# Fitting a minibinder to a response regulator

How does a small protein hold on to a surface that mixes oily side chains with charged ones? Covering the oily parts pays, but covering a charge strips away its water, so the binder has to offer something in return. Our target, a response regulator from Longitalea, poses this problem to a 92-residue helical minibinder.

Target sequence: MKHIFLLADDDADDRELFCEALETVDSSITCYCADNGRTVLQMLDSKQPSEYPKLIFLDINMPVMNGWECLIQLKSHKAYRHIPVFIYTTSSHQREANIAFDLGADCFFTKPANYNELKSILQLIANNMEGDFLKAISHFDNIKSR

Starting binder: SPEKDITNFMVDAVQVASEENKKILIRLRDKFGEVIRANASEKLSKLIKRLTKEGSDFLKSHDLETEEGQKEFRKLLQEILDELEEFEKENQ

Co-folded model of the target and the binder:
Amino acid sequence: MKHIFLLADDDADDRELFCEALETVDSSITCYCADNGRTVLQMLDSKQPSEYPKLIFLDINMPVMNGWECLIQLKSHKAYRHIPVFIYTTSSHQREANIAFDLGADCFFTKPANYNELKSILQLIANNMEGDFLKAISHFDNIKSR
Amino acid sequence: SPEKDITNFMVDAVQVASEENKKILIRLRDKFGEVIRANASEKLSKLIKRLTKEGSDFLKSHDLETEEGQKEFRKLLQEILDELEEFEKENQ
């Protein structure tokens, strides 16, 4: 069984760091990348349900379709609404986290400044793919949960 | 675009809505998403404008920190939701 993560972020350096960290912690997880929210929806529209990502990470500030619009589109779509969505952003403001949760996000993940912390969080997610990975990562300062 | 207008309204509204009204907002989000993907019509466009324009004007002109403001907001949201559900039934 192969798990897929999908990252939408318009910053190429952030995409590269995330995918490198994920490959390092668990090379069996496939990372797909998009540079805006429209591409996320196009990628999902081309896939069978068995090919859907296990987890979607959305940056907020993206061109064409930003993270808020993409979140709403994902959660209002019957085929996609069950896919967990992490807002993955530089902001640590509780107000933005509350907006994310009210719009249906499962987690608000502030981008770590430390690469090793990114790997640690991704490692715990990967180790708990068949369980409650939200609980497993809830102790990190970078993680806000509903 | 109507999707962007809905998004901007939703981001604004969830910041000031009571928990009860947030539930209605989410039902509106879901229903508009389904109906927009299935249909395009002048009636749907009017319902979207009622949510995004009348709703946004309501947020600017009413005190949502009061129970009275939330009650009036809930009435507006529920009316739009009811009309949208009727529209959906008529276009099955």

All structures and outcomes here are computed rather than measured. Each mutant is made from the best design so far, the baseline, and compared with it. Mutations are always in the binder, whose first two helices face the target.

## E3->N, D30->Q and R37->T

E3 grazes the target's E69 and Q73, and D30 its K75, S76 and R81. R37 hydrogen-bonds to the backbone of target S76 and rests on H77. Should we expect these mutations to boost binding?

No, a large decline is predicted, with no reliable bound structure. Threonine is probably too short to replace R37, but any of the three could be responsible.

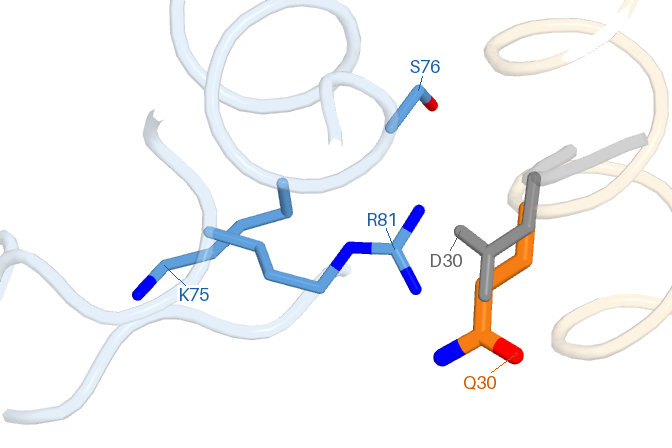
D30->Q near target K75, S76 and R81, with the old side chain gray, the new one orange and target residues blue. Here and below, any dashes link polar atoms that lie close in one sampled model; the discussion ignores those that don't recur across predictions.

## R29->Y

R29, in helix 2, lies against the target's I72 and K75 and hydrogen-bonds to its L103 backbone. Does tyrosine hold the target more firmly?

No, far less firmly, by prediction, and the binder finds no dependable placement. Arginine's flexible stem and hydrogen-bonding tip probably do two jobs that a rigid ring cannot combine here.

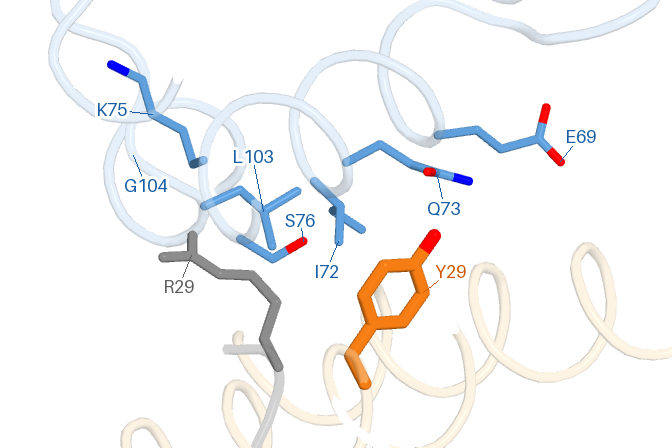
R29->Y with target I72, K75, L103 and their neighbours.

## V14->S and K22->R

V14 sits against the target's I99 and D102, while K22 forms a salt bridge with that aspartate. Does this pair weaken or strengthen binding?

It sharply weakens predicted binding, leaving the complex uncertain. Arginine keeps the charge, so serine's loss of nonpolar surface is a plausible cause, though neither is tested alone.

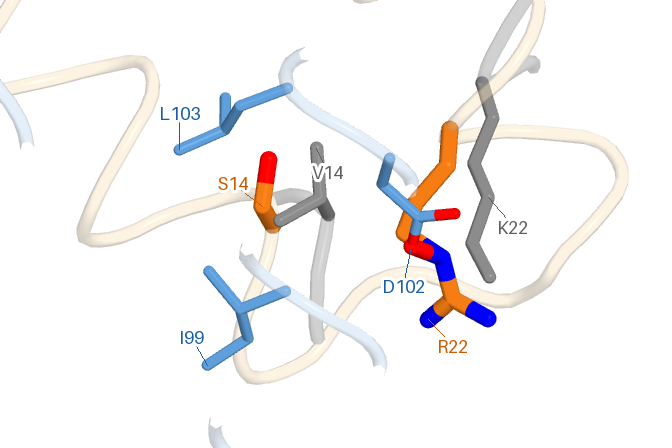
K22->R and V14->S beside target I99, D102 and L103.

## K75->E

The binder's own K75, in helix 4, has no lasting contact with the target. Does reversing its charge make a weaker binder?

No, predicted binding is about the same. Glutamate also stays clear of the interface, and the baseline stands.

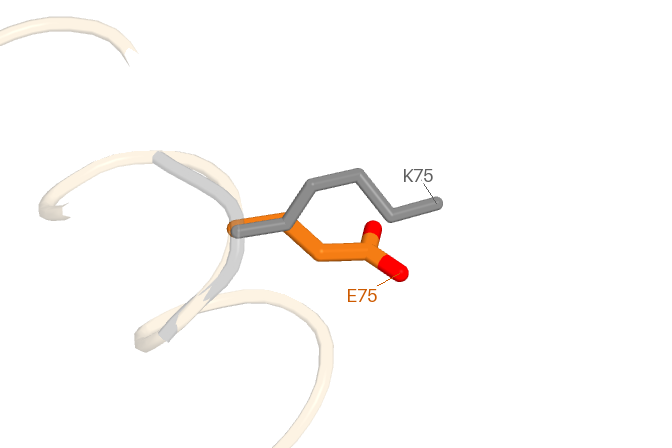
Binder K75->E, with no target residue close enough to draw.

## V14->I and R29->Y

V14 touches the target's I99 and D102, and R29 its I72, K75 and L103. What's the verdict on a larger side chain at 14 alongside the tyrosine?

Unfavourable: predicted binding is much weaker, with no convincing complex. R29->Y does this alone, so we learn only that isoleucine does not rescue it.

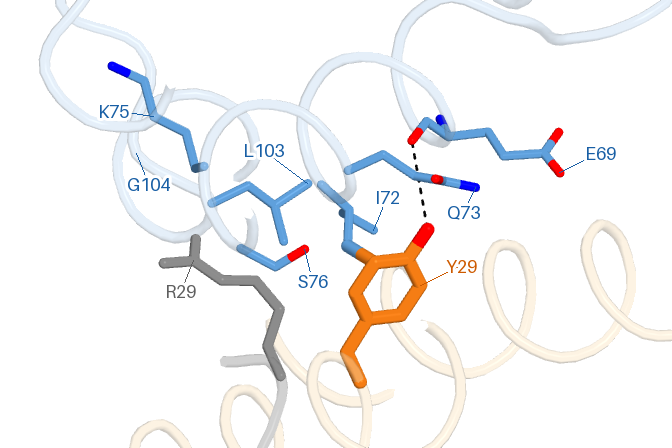
R29->Y near target I72, K75 and L103.

## E3->K and T7->V

In helix 1, E3 brushes the target's E69 and Q73, while T7 nestles against its W68, E69 and I72. Is a boost likely?

Yes, a large one is predicted, and this mutant becomes the baseline. K3 settles against target E69 and Q73, and V7 keeps threonine's partners. Replacing a negative charge with a positive one near E69 could explain the gain, though this mutant cannot separate the two mutations.

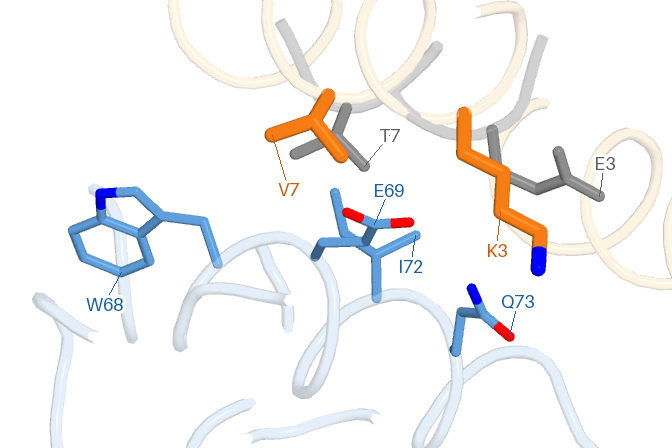
T7->V and E3->K against target W68, E69, I72 and Q73.

## K3->Q, V14->A and R29->Y

K3 now leans on the target's E69 and Q73, V14 on its I99 and D102, and R29 on its I72 and K75. Does replacing all three give a firmer hold?

No, the predicted hold is far looser, and no trustworthy arrangement emerges. The tyrosine may suffice to explain this, obscuring the other two mutations.

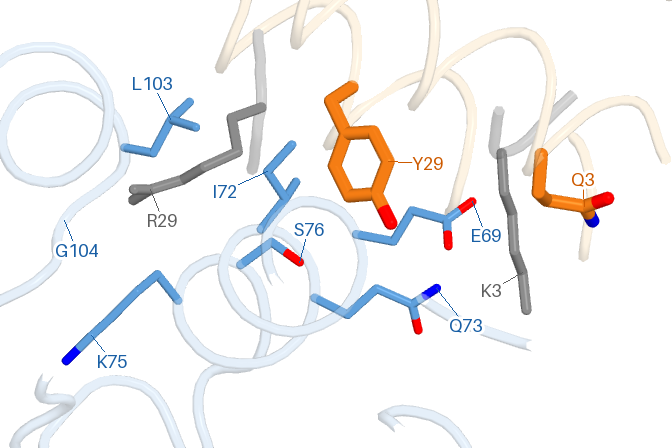
R29->Y and K3->Q with target E69, I72, Q73, K75 and nearby residues.

## K4->E, M10->L and G33->P

K4 pairs with target E69 in the starting design but has no steady partner in this baseline. M10 lies on the target's I72 and L103, and G33 skims its S76. Do these mutations weaken or strengthen binding?

They strengthen predicted binding, and all three carry forward. P33 presses against target S76, E4 stays free, L10 only grazes target I72 and L103, and K3 loses its contact with target Q73. Proline's ring may supply surface that glycine lacks, but the credit cannot be divided.

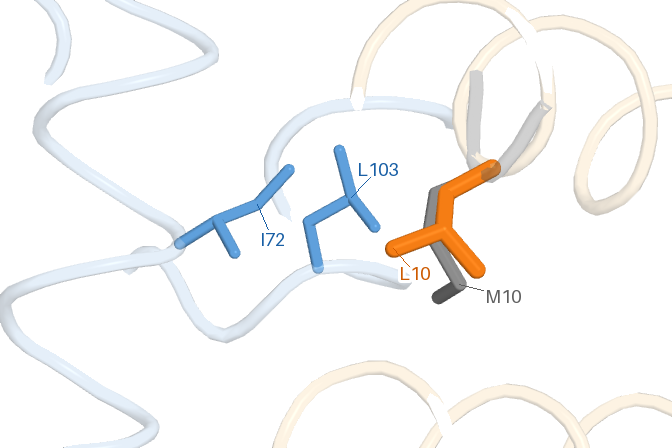
M10->L beside target I72 and L103.

## P33->N

P33 rests against the target's S76. Does asparagine here make a weaker binder?

Yes, much weaker in the prediction. Yet N33 keeps that contact and hydrogen-bonds to target Q73, while R29 and R37 gain hydrogen bonds to the target's K75 backbone and S76, respectively. The contacts do not explain the loss; perhaps proline's rigidity matters.

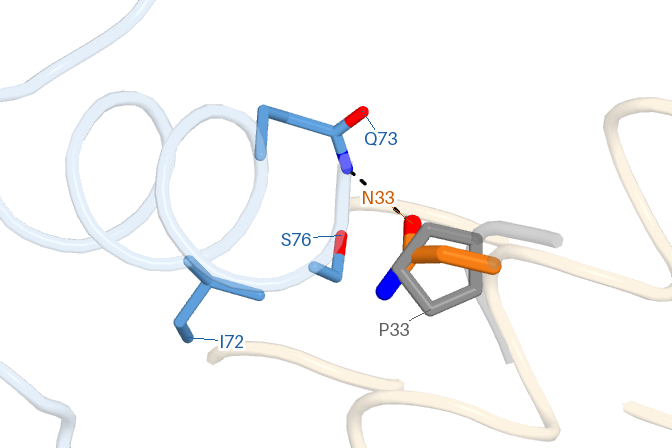
P33->N near target I72, Q73 and S76.

## V14->A, K22->Y and D30->M

V14 and K22 both meet the target's D102, with V14 also covering its I99. D30 lightly touches target K75, S76 and R81. What's the verdict?

Strongly unfavourable for predicted binding, with no reliable docking. Alanine offers less surface and tyrosine cannot form a salt bridge, so either could contribute, as could methionine.

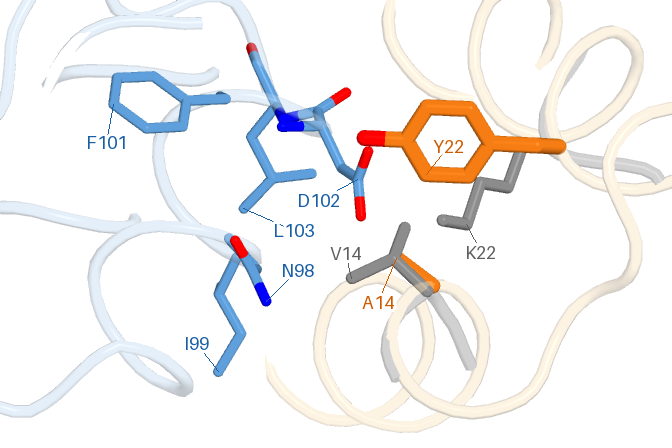
K22->Y and V14->A, laid onto the earlier design's pose, near target I99, D102 and L103.

## K22->L, I26->V and D30->N

Along helix 2, K22 pairs with target D102, I26 grazes target D102 and L103, and D30 skirts target K75, S76 and R81. Should we expect a boost?

No, expect a steep decline, with the binder's position unresolved. Leucine would leave target D102 without its charged partner, a plausible cost that is not isolated here.

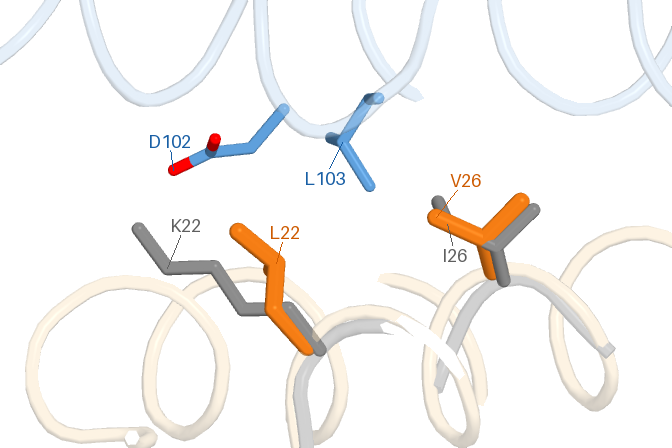
K22->L and I26->V, laid onto the earlier design's pose, beside target D102 and L103.

## K3->N

In this baseline, K3 only brushes the target's E69 and Q73. Does asparagine leave the target more firmly bound?

No, much less firmly, according to the prediction. N3 brushes the same residues, but R37 loses its hydrogen bond to the target's S76 backbone. Lysine's charge may attract target E69 even without close contact.

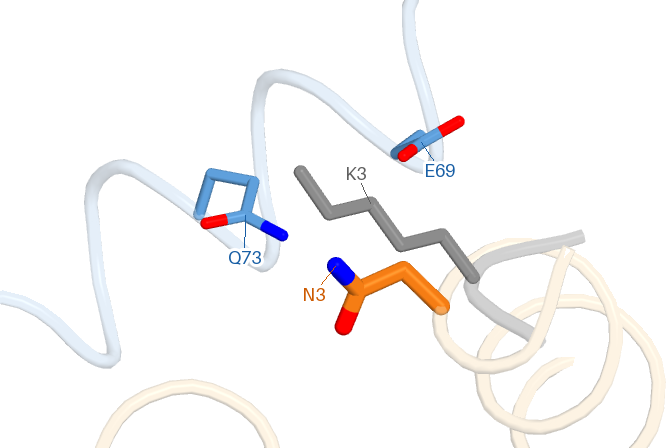
K3->N near target E69 and Q73.

## V11->L and R29->Y

V11 sits against the target's W68 and I99, while R29 spans its I72, K75 and L103. Does this pair weaken or strengthen binding?

It greatly weakens predicted binding and yields no credible complex. With the tyrosine present again, leucine's own effect remains unknown.

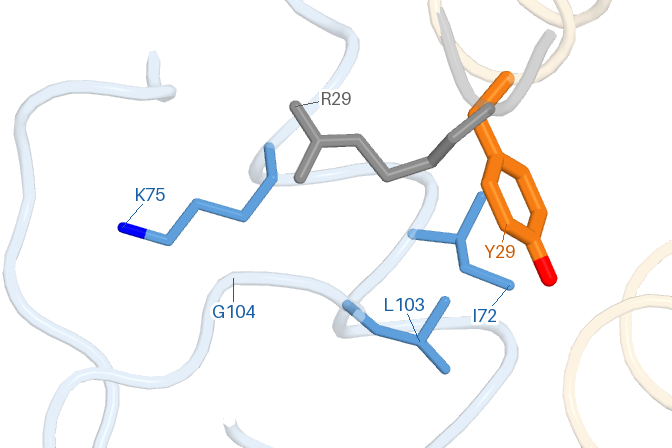
R29->Y, laid onto the earlier design's pose, with target I72, K75, L103 and G104.

## K3->D

K3 lies at the edge of the target's E69 and Q73. Does aspartate make a weaker binder?

Yes, predicted binding is far weaker. D3 puts a negative charge close to target E69, and R37 loses its hold on the target's S76 backbone and H77. Repulsion probably contributes, but neutral asparagine also fares badly, pointing to the loss of lysine itself.

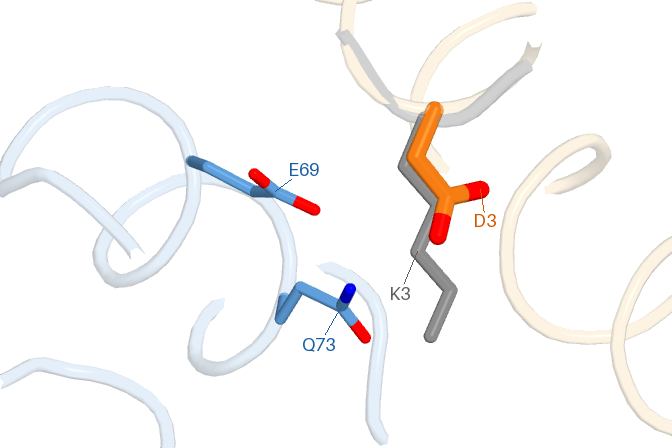
K3->D near target E69 and Q73.

## V7->T

V7 contacts the target's W68, E69 and I72. What's the verdict on restoring the original threonine?

Favourable: predicted binding improves, making this the baseline. T7 keeps the same partners, and L10 now sits snugly on target I72. Threonine has valine's branched shape, and its hydroxyl may better suit this partly polar spot. The result also suggests that lysine drove the earlier gain from E3->K and T7->V.

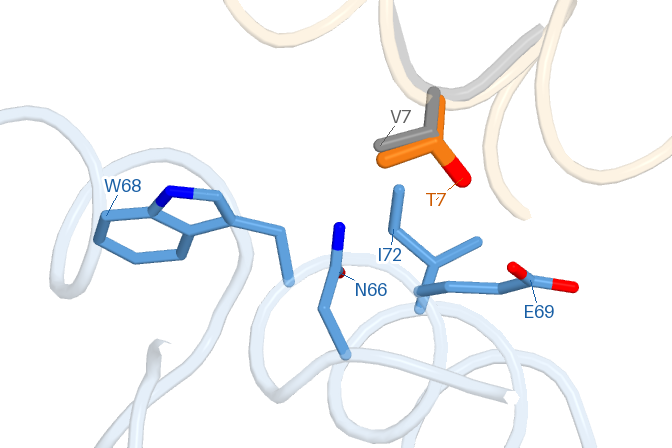
V7->T among target N66, W68, E69 and I72.

## K3->H and T7->N

K3 rests on the target's E69, and T7 on its W68, E69 and I72. Is a boost likely?

No, a large drop is predicted. H3 merely grazes target Q73, and N7 misses target W68. V11 and V14 both lose target I99, and P33 loses target S76. Giving up lysine's full charge, threonine's shape or both may unsettle the wider interface.

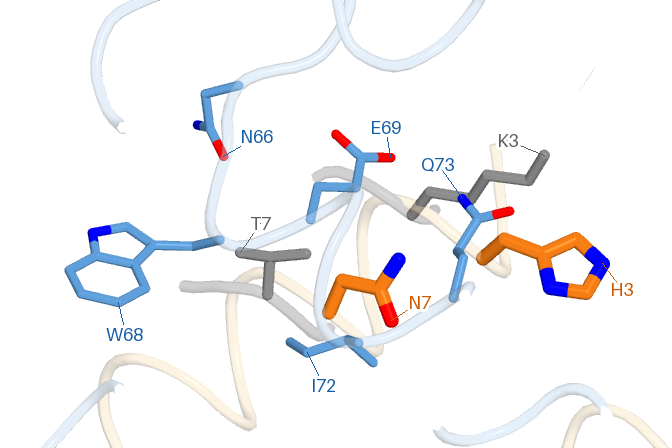
T7->N and K3->H near target N66, W68, E69, I72 and Q73.

## E19->P

E19, early in helix 2, makes no sustained contact with the target. Does proline give a firmer hold?

No, the modelled hold is much weaker. P19 makes no steady contact either, but R37 trades the target's S76 backbone and H77 for a hydrogen bond to its Q73. Proline may distort the start of the helix and shift residues farther along.

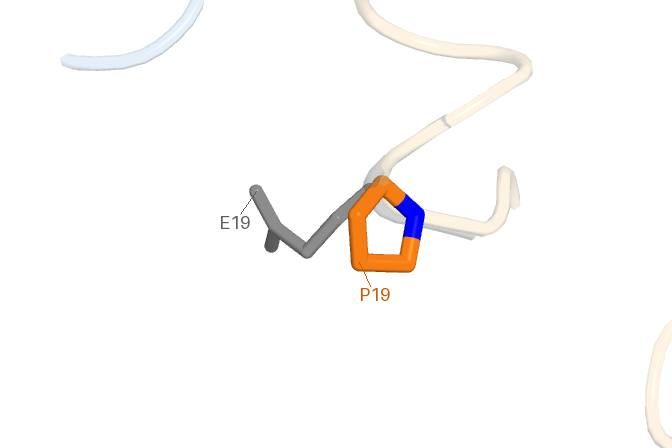
E19->P, with no target residue close enough to draw.

## L59->V

L59 belongs to helix 3 and has no steady target contact. Does valine weaken or strengthen binding?

Neither; predicted binding is steady. V59 also stays away from the target, and the baseline keeps its leucine.

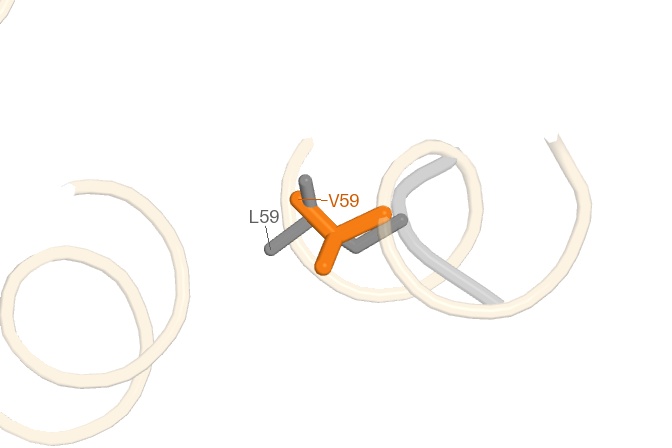
L59->V, with no target residue near enough to show.

## K3->E and Q15->D

K3 lies against target E69, while Q15 hydrogen-bonds to target R95 and touches both it and I99. Do two acidic replacements make a weaker binder?

Yes, far weaker by prediction. D15 keeps both neighbours and forms a salt bridge with target R95, and V14 gains target L103. However, E3 only skims target E69 and Q73, and R37 swaps its bond to the target's S76 backbone for one to Q73. Losing K3 is the likelier cause, given the other results there, so aspartate's own value is unresolved.

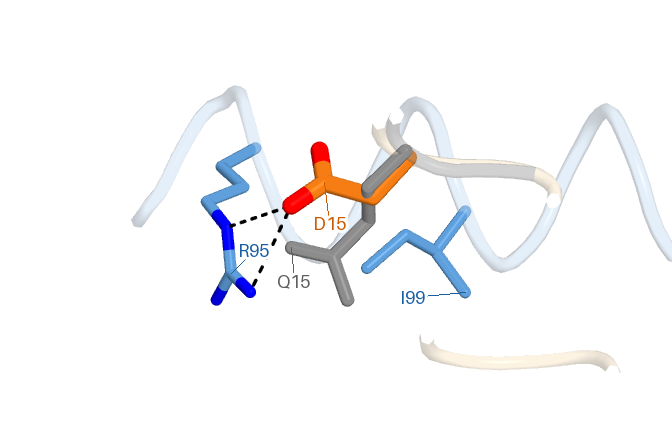
Q15->D beside target R95 and I99.

## What this target wants

The best design is the V7->T mutant, which differs from the start by E3->K, K4->E, M10->L and G33->P. It is predicted to bind far better than the start, with a confidently modelled interface.

Final binder: SPKEDITNFLVDAVQVASEENKKILIRLRDKFPEVIRANASEKLSKLIKRLTKEGSDFLKSHDLETEEGQKEFRKLLQEILDELEEFEKENQ

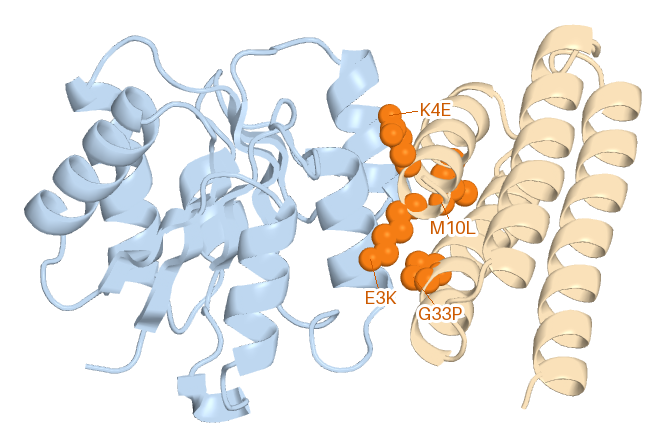
The final complex, with the target pale blue, the binder pale orange and side chains that differ from the start as orange spheres.

On helix 1, the predictions favor lysine at 3 beside the target's E69, and threonine over valine at 7 against its W68, E69 and I72. Nonpolar L10, V11 and V14 cover the target's I72, W68 and I99, while Q15 offers a hydrogen bond to its R95.

On helix 2, they favor keeping R29 across target I72, K75 and the L103 backbone, and proline at 33 against target S76. K22 supplies a positive charge for target D102, and R37 reaches the target's S76 backbone and H77. Positions 10, 11, 14, 15, 22 and 37 change only alongside others, so their preferences are less certain.

The predictions argue against acidic or neutral replacements for K3, tyrosine at 29, asparagine at 33 and proline at 19. An added hydrogen bond or salt bridge is no guarantee of better predicted binding when the rest of the interface shifts.